A nanobody against a bacterial DUF4365 domain-containing protein

The surface that this nanobody covered on its target, a bacterial DUF4365 domain-containing protein, ran from a proline-bearing loop across a short helix to a helix near the C-terminus. It mixed exposed hydrophobic side chains with polar and charged ones. All structures and binding outcomes here were predicted by a model, and none was measured.

Target sequence: MSRYVWSKLNSMQVGTFVEYYAKMEFAMYGFQVYTSEVDDRGLDFIARYEDSDFLSIQVKSIRSNSSYVYMTKNNFKISPTQYLVLSLLVEGKIPNLYLIPATAWLEHNSLFKSYDYEGEGYKSKPEWGLNISGKTVHLLELYSFEKLIQSLVDSYDSTNATKAAESSV

Starting nanobody: EVQLVESGGGLVQTGGSLRLSCTASGSISIFHTIGWYRQVPGTQYELVAGITSSGKINYEDSVKGRFTISRDNAKNTLYLQMNSLKPEDTGMYYCAGLPLDELRHSWGQGTQVTVSS

Computed backbone of the complex, before any changes:
Amino acid sequence: MSRYVWSKLNSMQVGTFVEYYAKMEFAMYGFQVYTSEVDDRGLDFIARYEDSDFLSIQVKSIRSNSSYVYMTKNNFKISPTQYLVLSLLVEGKIPNLYLIPATAWLEHNSLFKSYDYEGEGYKSKPEWGLNISGKTVHLLELYSFEKLIQSLVDSYDSTNATKAAESSV
Amino acid sequence: EVQLVESGGGLVQTGGSLRLSCTASGSISIFHTIGWYRQVPGTQYELVAGITSSGKINYEDSVKGRFTISRDNAKNTLYLQMNSLKPEDTGMYYCAGLPLDELRHSWGQGTQVTVSS
């Protein structure tokens, strides 16, 4: 039997798997993981490292290097504590994860898009977009999950060492 | 690493103006993105205004036309000019930015803005 046959799963099954996978990866790096009990339109889980601020995590997956992913601006606020986990699914392989801070969308470029849909005839809500193509997919390597989550852990550990030193008066 | 310190908050009447300042302990030009965020207790942080290294400026819809973000690289300071203030603008205002060579945002301790009726 083959594992990771993504093509045999529907979008709900894939979404469920990737959410659990993302939670497990945060836990592996020492984060506490919380399921939201509030209306979670767009919010998939909350993560916290020791006594840090709570991070709001949304999870999206793609099956192709040519995809458009979006979050409505109502459901994905630009803030230093908001992150997107993007999962790139390749047939037969474990998910490849990216961790992207919401503030990345402040720089509108070939990968990070902003659409307000403010004209007559528009029916879509304002959105933050992620435009993945053959020309932009290499930019995701700036956001590899391992690099970013390790950087967060290192930064929180440094802060906690400072707090410990201050309390030893 | 780079410290950000906000100032300029206070109590003001509806229709009044305030100017917030955010002073960096090093060069402010190291930030890919830097901006002002606000929080009303019990809510998430919301972007008020942001500016990028390429010069792109983003405003929340409710502040467009009333607030102006600007940056003075020589003084290593970010400003938020807030005009025509409303009670809805009340909150703690934070300066936050993402440095070029770091993956964690720098941000300060905040400055309180209170707009009375």

Residues are numbered sequentially along each chain, not by an antibody scheme. Each round mutated the best binder so far, called the parent.

Round 1 changed Asn58 to Ser in CDR2 and His105 to Ala in CDR3. Asn58 had rested on target Leu106 and hydrogen-bonded to its backbone, while His105 had lain against target Pro80 and Thr103, bonding to the latter. The model suggested that the pair greatly hindered recognition of the target, and the parent was kept. The variant could not be placed reliably. Both shorter side chains probably fell short of their partners, but their separate costs were unknown.

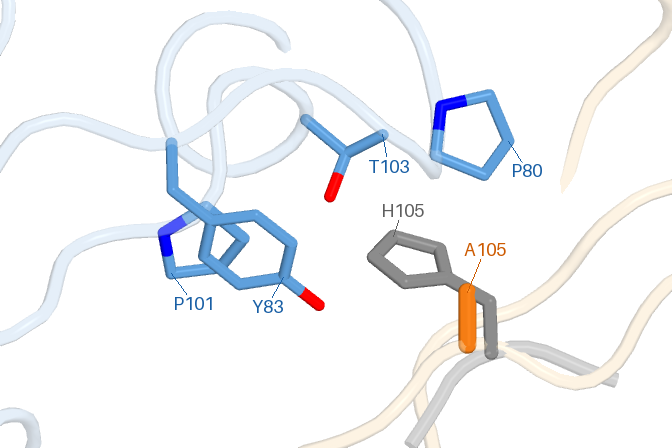
His105 to Ala beside target Pro80, Pro101 and Thr103, with the old side chain gray, the new one orange and target residues blue. The close-ups each come from a single predicted structure, whose polar contacts are dashed; the text follows the consensus of the predictions, so the two can differ.

Round 2 changed His32 to Thr in CDR1 and Arg104 to His in CDR3. His32 had no lasting contact, whereas Arg104 had hydrogen-bonded to target Ser155 and Thr159 and leaned on Tyr156. With these mutations, the complex was predicted to be more stable, and both were carried forward. Thr32 also lacked a partner, while His104 touched target Ser155 and bonded to Ser151. The binder's framework Tyr45 gained contacts with target Asp53 and Thr81. The compact ring may have suited the helix better than a long, flexible arginine, although neither mutation was tested alone.

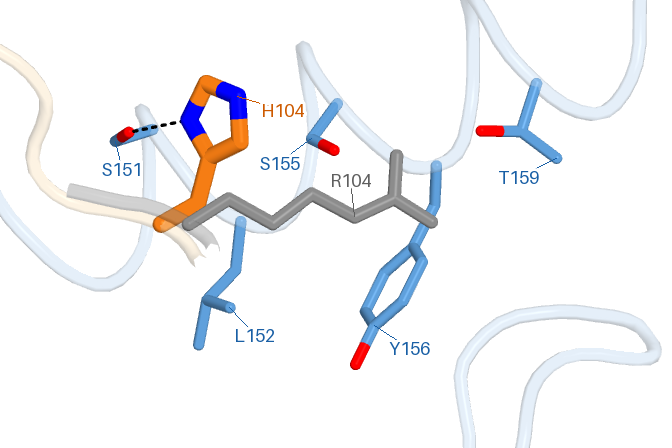
Arg104 to His with target Ser151, Ser155, Tyr156 and Thr159.

Round 3 changed Asn58 to Tyr and Leu103 to Asn. Asn58 had held target Leu106, and Leu103, in CDR3, had nestled against target Lys147, Leu148 and Ser151. Predicted affinity went down sharply, so the parent stayed. No dependable pose emerged. A bulky ring may have disrupted the bond to the target's backbone, and a polar amide was probably a poor substitute for leucine against the helix.

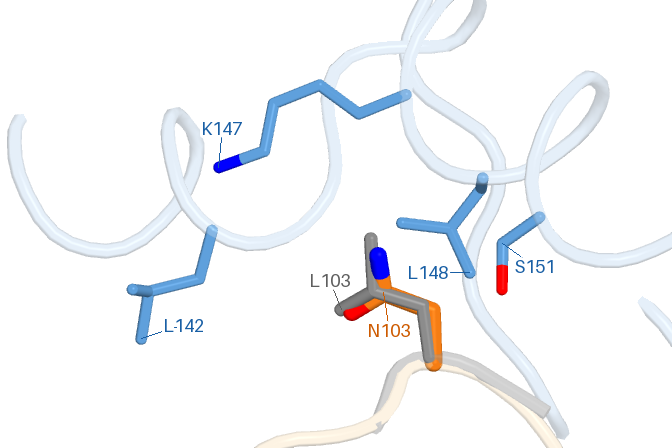
Leu103 to Asn among target Leu142, Lys147, Leu148 and Ser151.

Round 4 changed only Asn58 to Lys, replacing the amide bonded to target Leu106. Set against the parent, the variant was modelled as a far weaker binder and was dropped. Lys58 merely grazed target Leu106 and Trp128, and the hydrogen bond was gone. Lysine can donate such bonds, so the likely problem was that this site needed a short donor in just the right place.

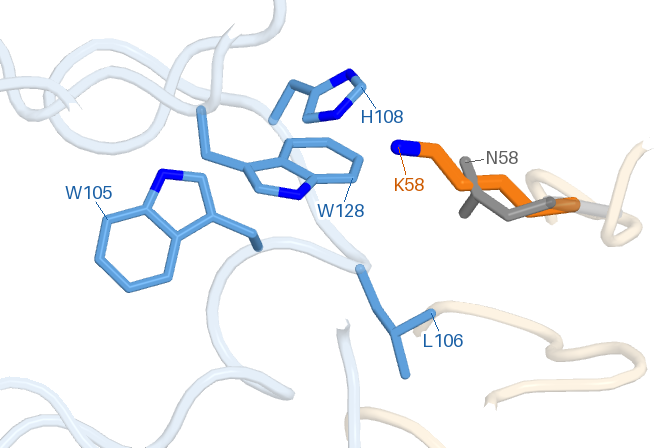
Asn58 to Lys near target Leu106, His108 and Trp128.

Round 5 changed Leu98 to Phe, at a CDR3 position that had made no consistent contact. This binder outperformed the parent in the prediction and replaced it. Phe98 settled on target Pro101, and the backbone of binder Glu102 gained a bond to target Ser151. Binder Gln44 lost its bond to target Ser56, and binder Leu103 its packing on target Ser151. The larger ring probably bridged a gap, and aromatic faces generally pair well with proline.

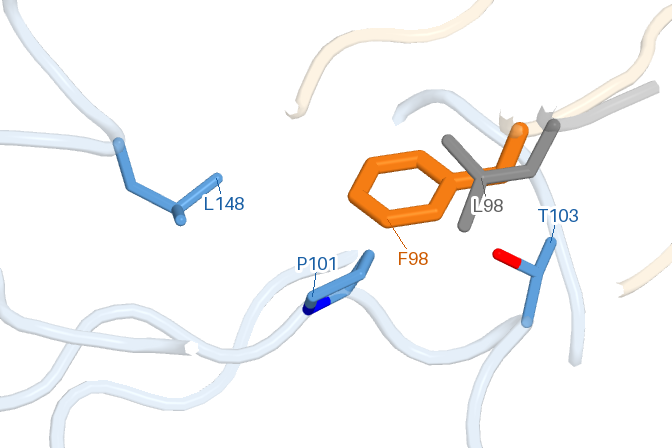
Leu98 to Phe with target Pro101, Thr103 and Leu148.

Round 6 changed Lys56 to Glu in CDR2, where the lysine had only brushed target Leu106 and His108. Afterward, the binder was expected to bind much more loosely, and the mutation was discarded. Glu56 scarcely reached target His108, and binder Thr52 and Ser54 lost their hydrogen bonds to target Glu107. Repulsion between the two glutamates was a plausible cause, since charge acts even without close contact.

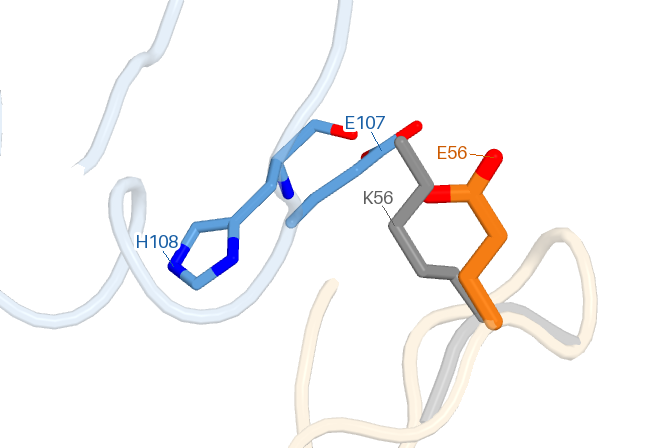
Lys56 to Glu near target Glu107 and His108, with the old binder laid onto the new pose.

Round 7 changed Thr52 to Ile in CDR2 and His105 to Gly. Thr52 had touched target Leu106 and bonded to Glu107, while His105 had engaged target Pro80 and Thr103. The model suggested that recognition was badly impaired, and the parent was retained. There was no trustworthy pose to inspect. Isoleucine lacks a hydroxyl and glycine has no ring to pack. The echo of round 1 pointed toward His105 without isolating it.

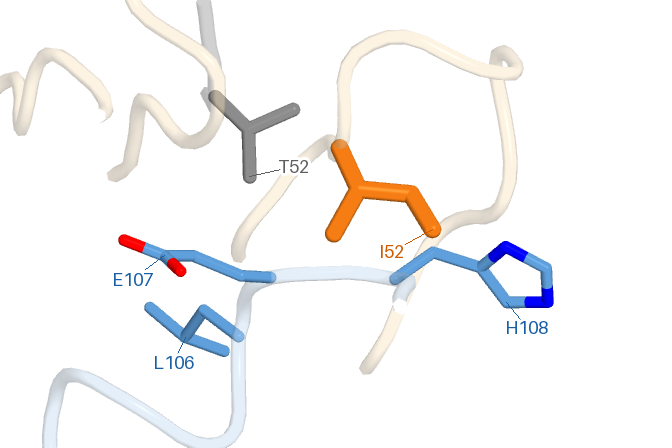
Thr52 to Ile beside target Leu106, Glu107 and His108.

Round 8 changed Lys56 to Pro and Glu102 to Phe. Lys56 had skimmed target Leu106 and His108, and Glu102, in CDR3, had bonded through its backbone to target Ser151. With both in place, the complex was predicted to be far less stable, so neither was kept. Its geometry was uncertain. Proline removed a positive charge and may have strained CDR2, while phenylalanine may have unsettled CDR3.

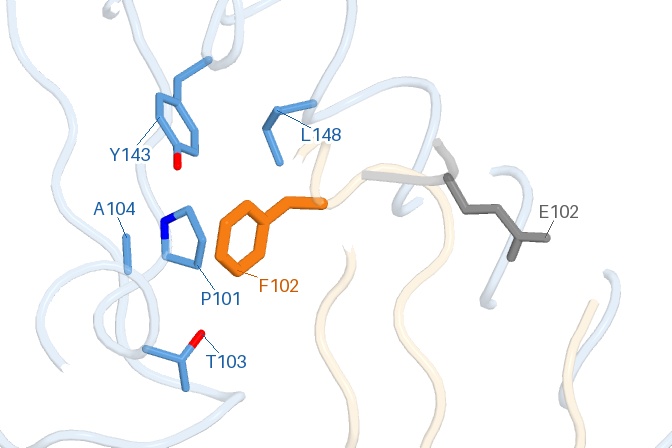
Glu102 to Phe near target Pro101, Tyr143 and Leu148, with the variant laid onto the parent's pose.

Round 9 tried Asn58 to Lys again, now in the parent carrying Phe98, where Asn58 still bonded to target Leu106. Computed affinity fell steeply, and the parent stood. This time the model found no convincing placement. The added packing in CDR3 apparently could not make up for losing the asparagine in CDR2.

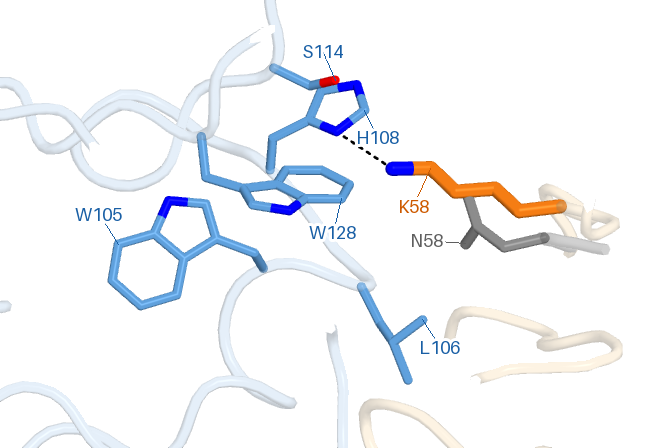
Asn58 to Lys with target Trp105, Leu106, His108 and Trp128.

Round 10 combined Asn58 to Tyr with Glu102 to Leu, replacing residues that had bonded to target Leu106 and Ser151, respectively. Compared with the parent, the variant was predicted to be a much weaker binder and was set aside. Its contacts could not be read with confidence. Losing Asn58 may have been enough, which left the leucine's share open.

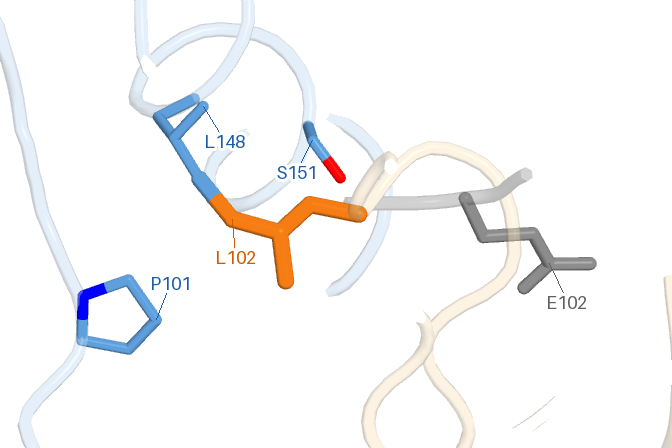
Glu102 to Leu with target Pro101, Leu148 and Ser151.

Round 11 changed Thr33 to Ile in CDR1 and Phe98 to Trp. Thr33 had sat against target Leu106, and Phe98 against target Pro101. In the model, this binder fell far short of the parent and was not kept. No clear binding arrangement appeared. Both mutations added bulk at existing contacts, so crowding at either site was a reasonable guess.

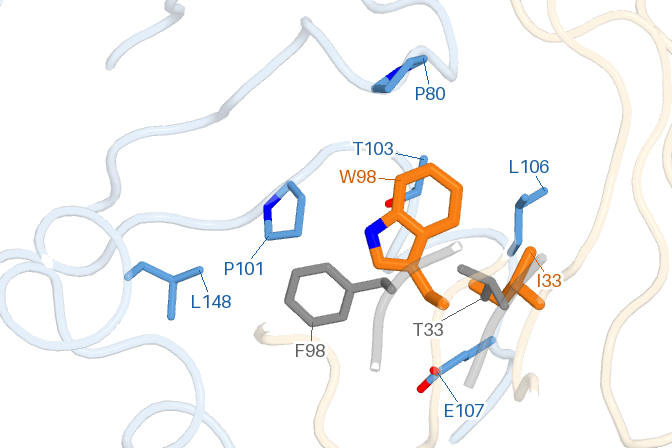
Thr33 to Ile and Phe98 to Trp among target Pro80, Pro101, Leu106 and Glu107.

Round 12 changed Glu102 to Leu alone, at the position whose backbone bonded to target Ser151. The binder was then expected to hold far more loosely, and the parent remained. The pose was unreliable, and the old contact did not explain the loss, because leucine has the same backbone groups. Perhaps the water-loving glutamate supported a loop shape that hydrophobic leucine and phenylalanine did not.

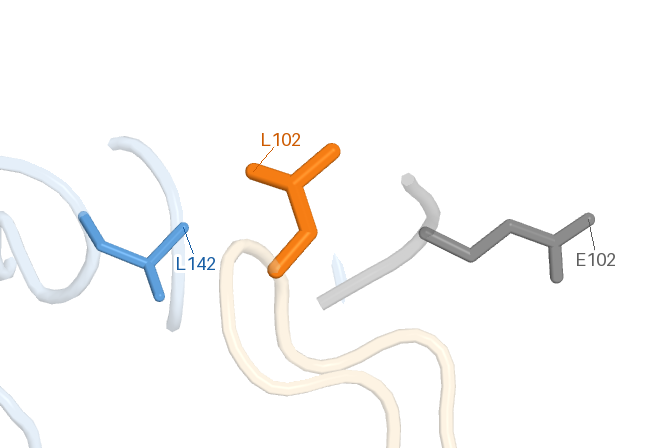
Glu102 to Leu near target Leu142, with the variant laid onto the parent's pose.

Round 13 changed Pro99 to Ser and Asp101 to Glu, two CDR3 residues without persistent target contacts. The model suggested that together they enhanced recognition, and the variant became the parent. Neither new residue made a steady contact. Elsewhere, binder Thr33 reached target Glu107 and binder Lys56 bonded to the backbone of target Glu107 and His108, while binder Thr52 and Ser54 gave up their bonds to target Glu107. A change in CDR3 shape may have reseated the binder, but neither mutation could be credited separately.

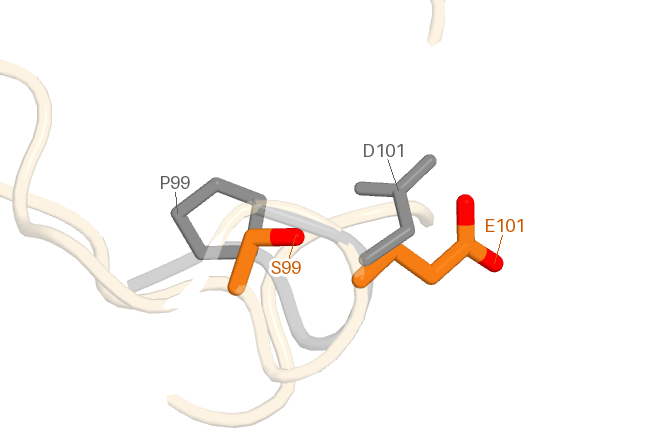
Pro99 to Ser and Asp101 to Glu, with no target residue close enough to be drawn.

Round 14 changed Phe98 to Ile and Leu103 to Ser. Phe98 had covered target Pro101, while Leu103 had pressed on target Lys147 and Leu148 and bonded through its backbone to Ser151. Predicted affinity dropped greatly, and both mutations were rejected. Ile98 still met target Pro101, but Ser103 kept only target Lys147. Binder His105 gained a contact with target Leu152, while CDR1 and CDR2 lost some with target Glu107 and His108. Reduced hydrophobic cover on the helix probably contributed.

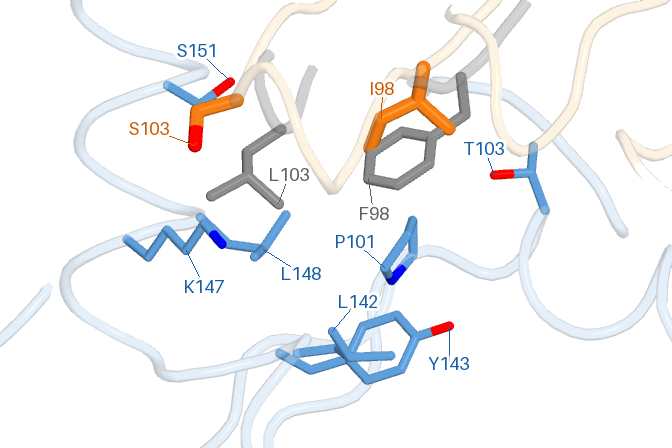
Leu103 to Ser and Phe98 to Ile with target Pro101, Lys147, Leu148 and Ser151.

Round 15 changed Leu103 to Val alone, again replacing the side chain that lay on target Lys147 and Leu148. Against the parent, this variant was computed to be a far weaker binder and was dropped. Val103 kept those partners and its backbone bond. Binder Ala96 and Phe98 gained packing, but binder Thr33, Glu102 and His104 lost contacts with target Glu107, Ser151 and Ser155, respectively. The local contacts did not explain so large a loss, though the shorter, beta-branched valine may have shifted the loop.

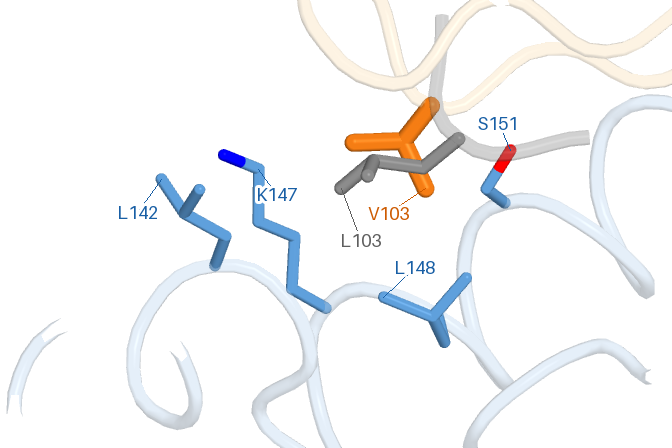
Leu103 to Val among target Leu142, Lys147, Leu148 and Ser151.

The best design was the one from round 13, carrying His32 to Thr, Leu98 to Phe, Pro99 to Ser, Asp101 to Glu and Arg104 to His. It was predicted to bind far better than the starting nanobody, with a confidently modelled interface.

Final nanobody: EVQLVESGGGLVQTGGSLRLSCTASGSISIFTTIGWYRQVPGTQYELVAGITSSGKINYEDSVKGRFTISRDNAKNTLYLQMNSLKPEDTGMYYCAGFSLEELHHSWGQGTQVTVSS

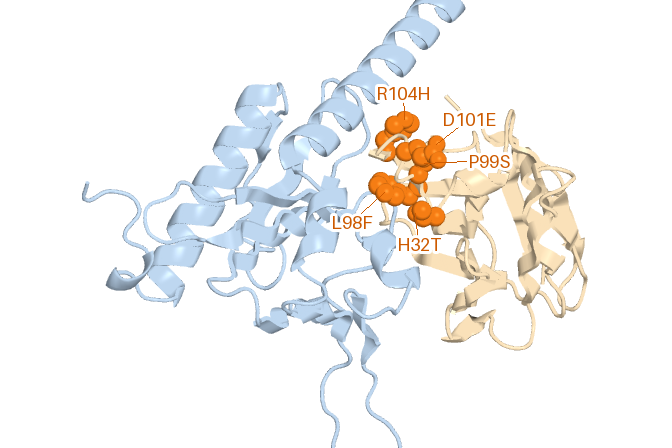
The whole final complex, with the target pale blue, the binder pale orange and side chains that differ from the start as orange spheres.

Around target Leu106 to His108, the predictions favored CDR2 side chains able to bond to the backbone: a short amide at binder position 58 and a lysine at 56, with Thr33 and Thr52 packed alongside. Over target Pro80, Pro101 and Thr103, they favored rings, namely binder Phe98 and, on evidence from paired mutations only, His105. Against target Lys147 to Ser155, they favored leucine at binder position 103 and glutamate at 102, with His104 accepted as part of a pair. The binder's framework Tyr37, Tyr45, Leu47 and Trp107 covered the target loop from Ile78 to Thr81, but were never varied.

The predictions argued against replacing binder Asn58, placing a negative charge at 56, making 102 hydrophobic, shortening Leu103 or enlarging 33 and 98 together. Every predicted gain included a mutation at a position without steady target contact, which suggested that such positions offered the most room for improvement.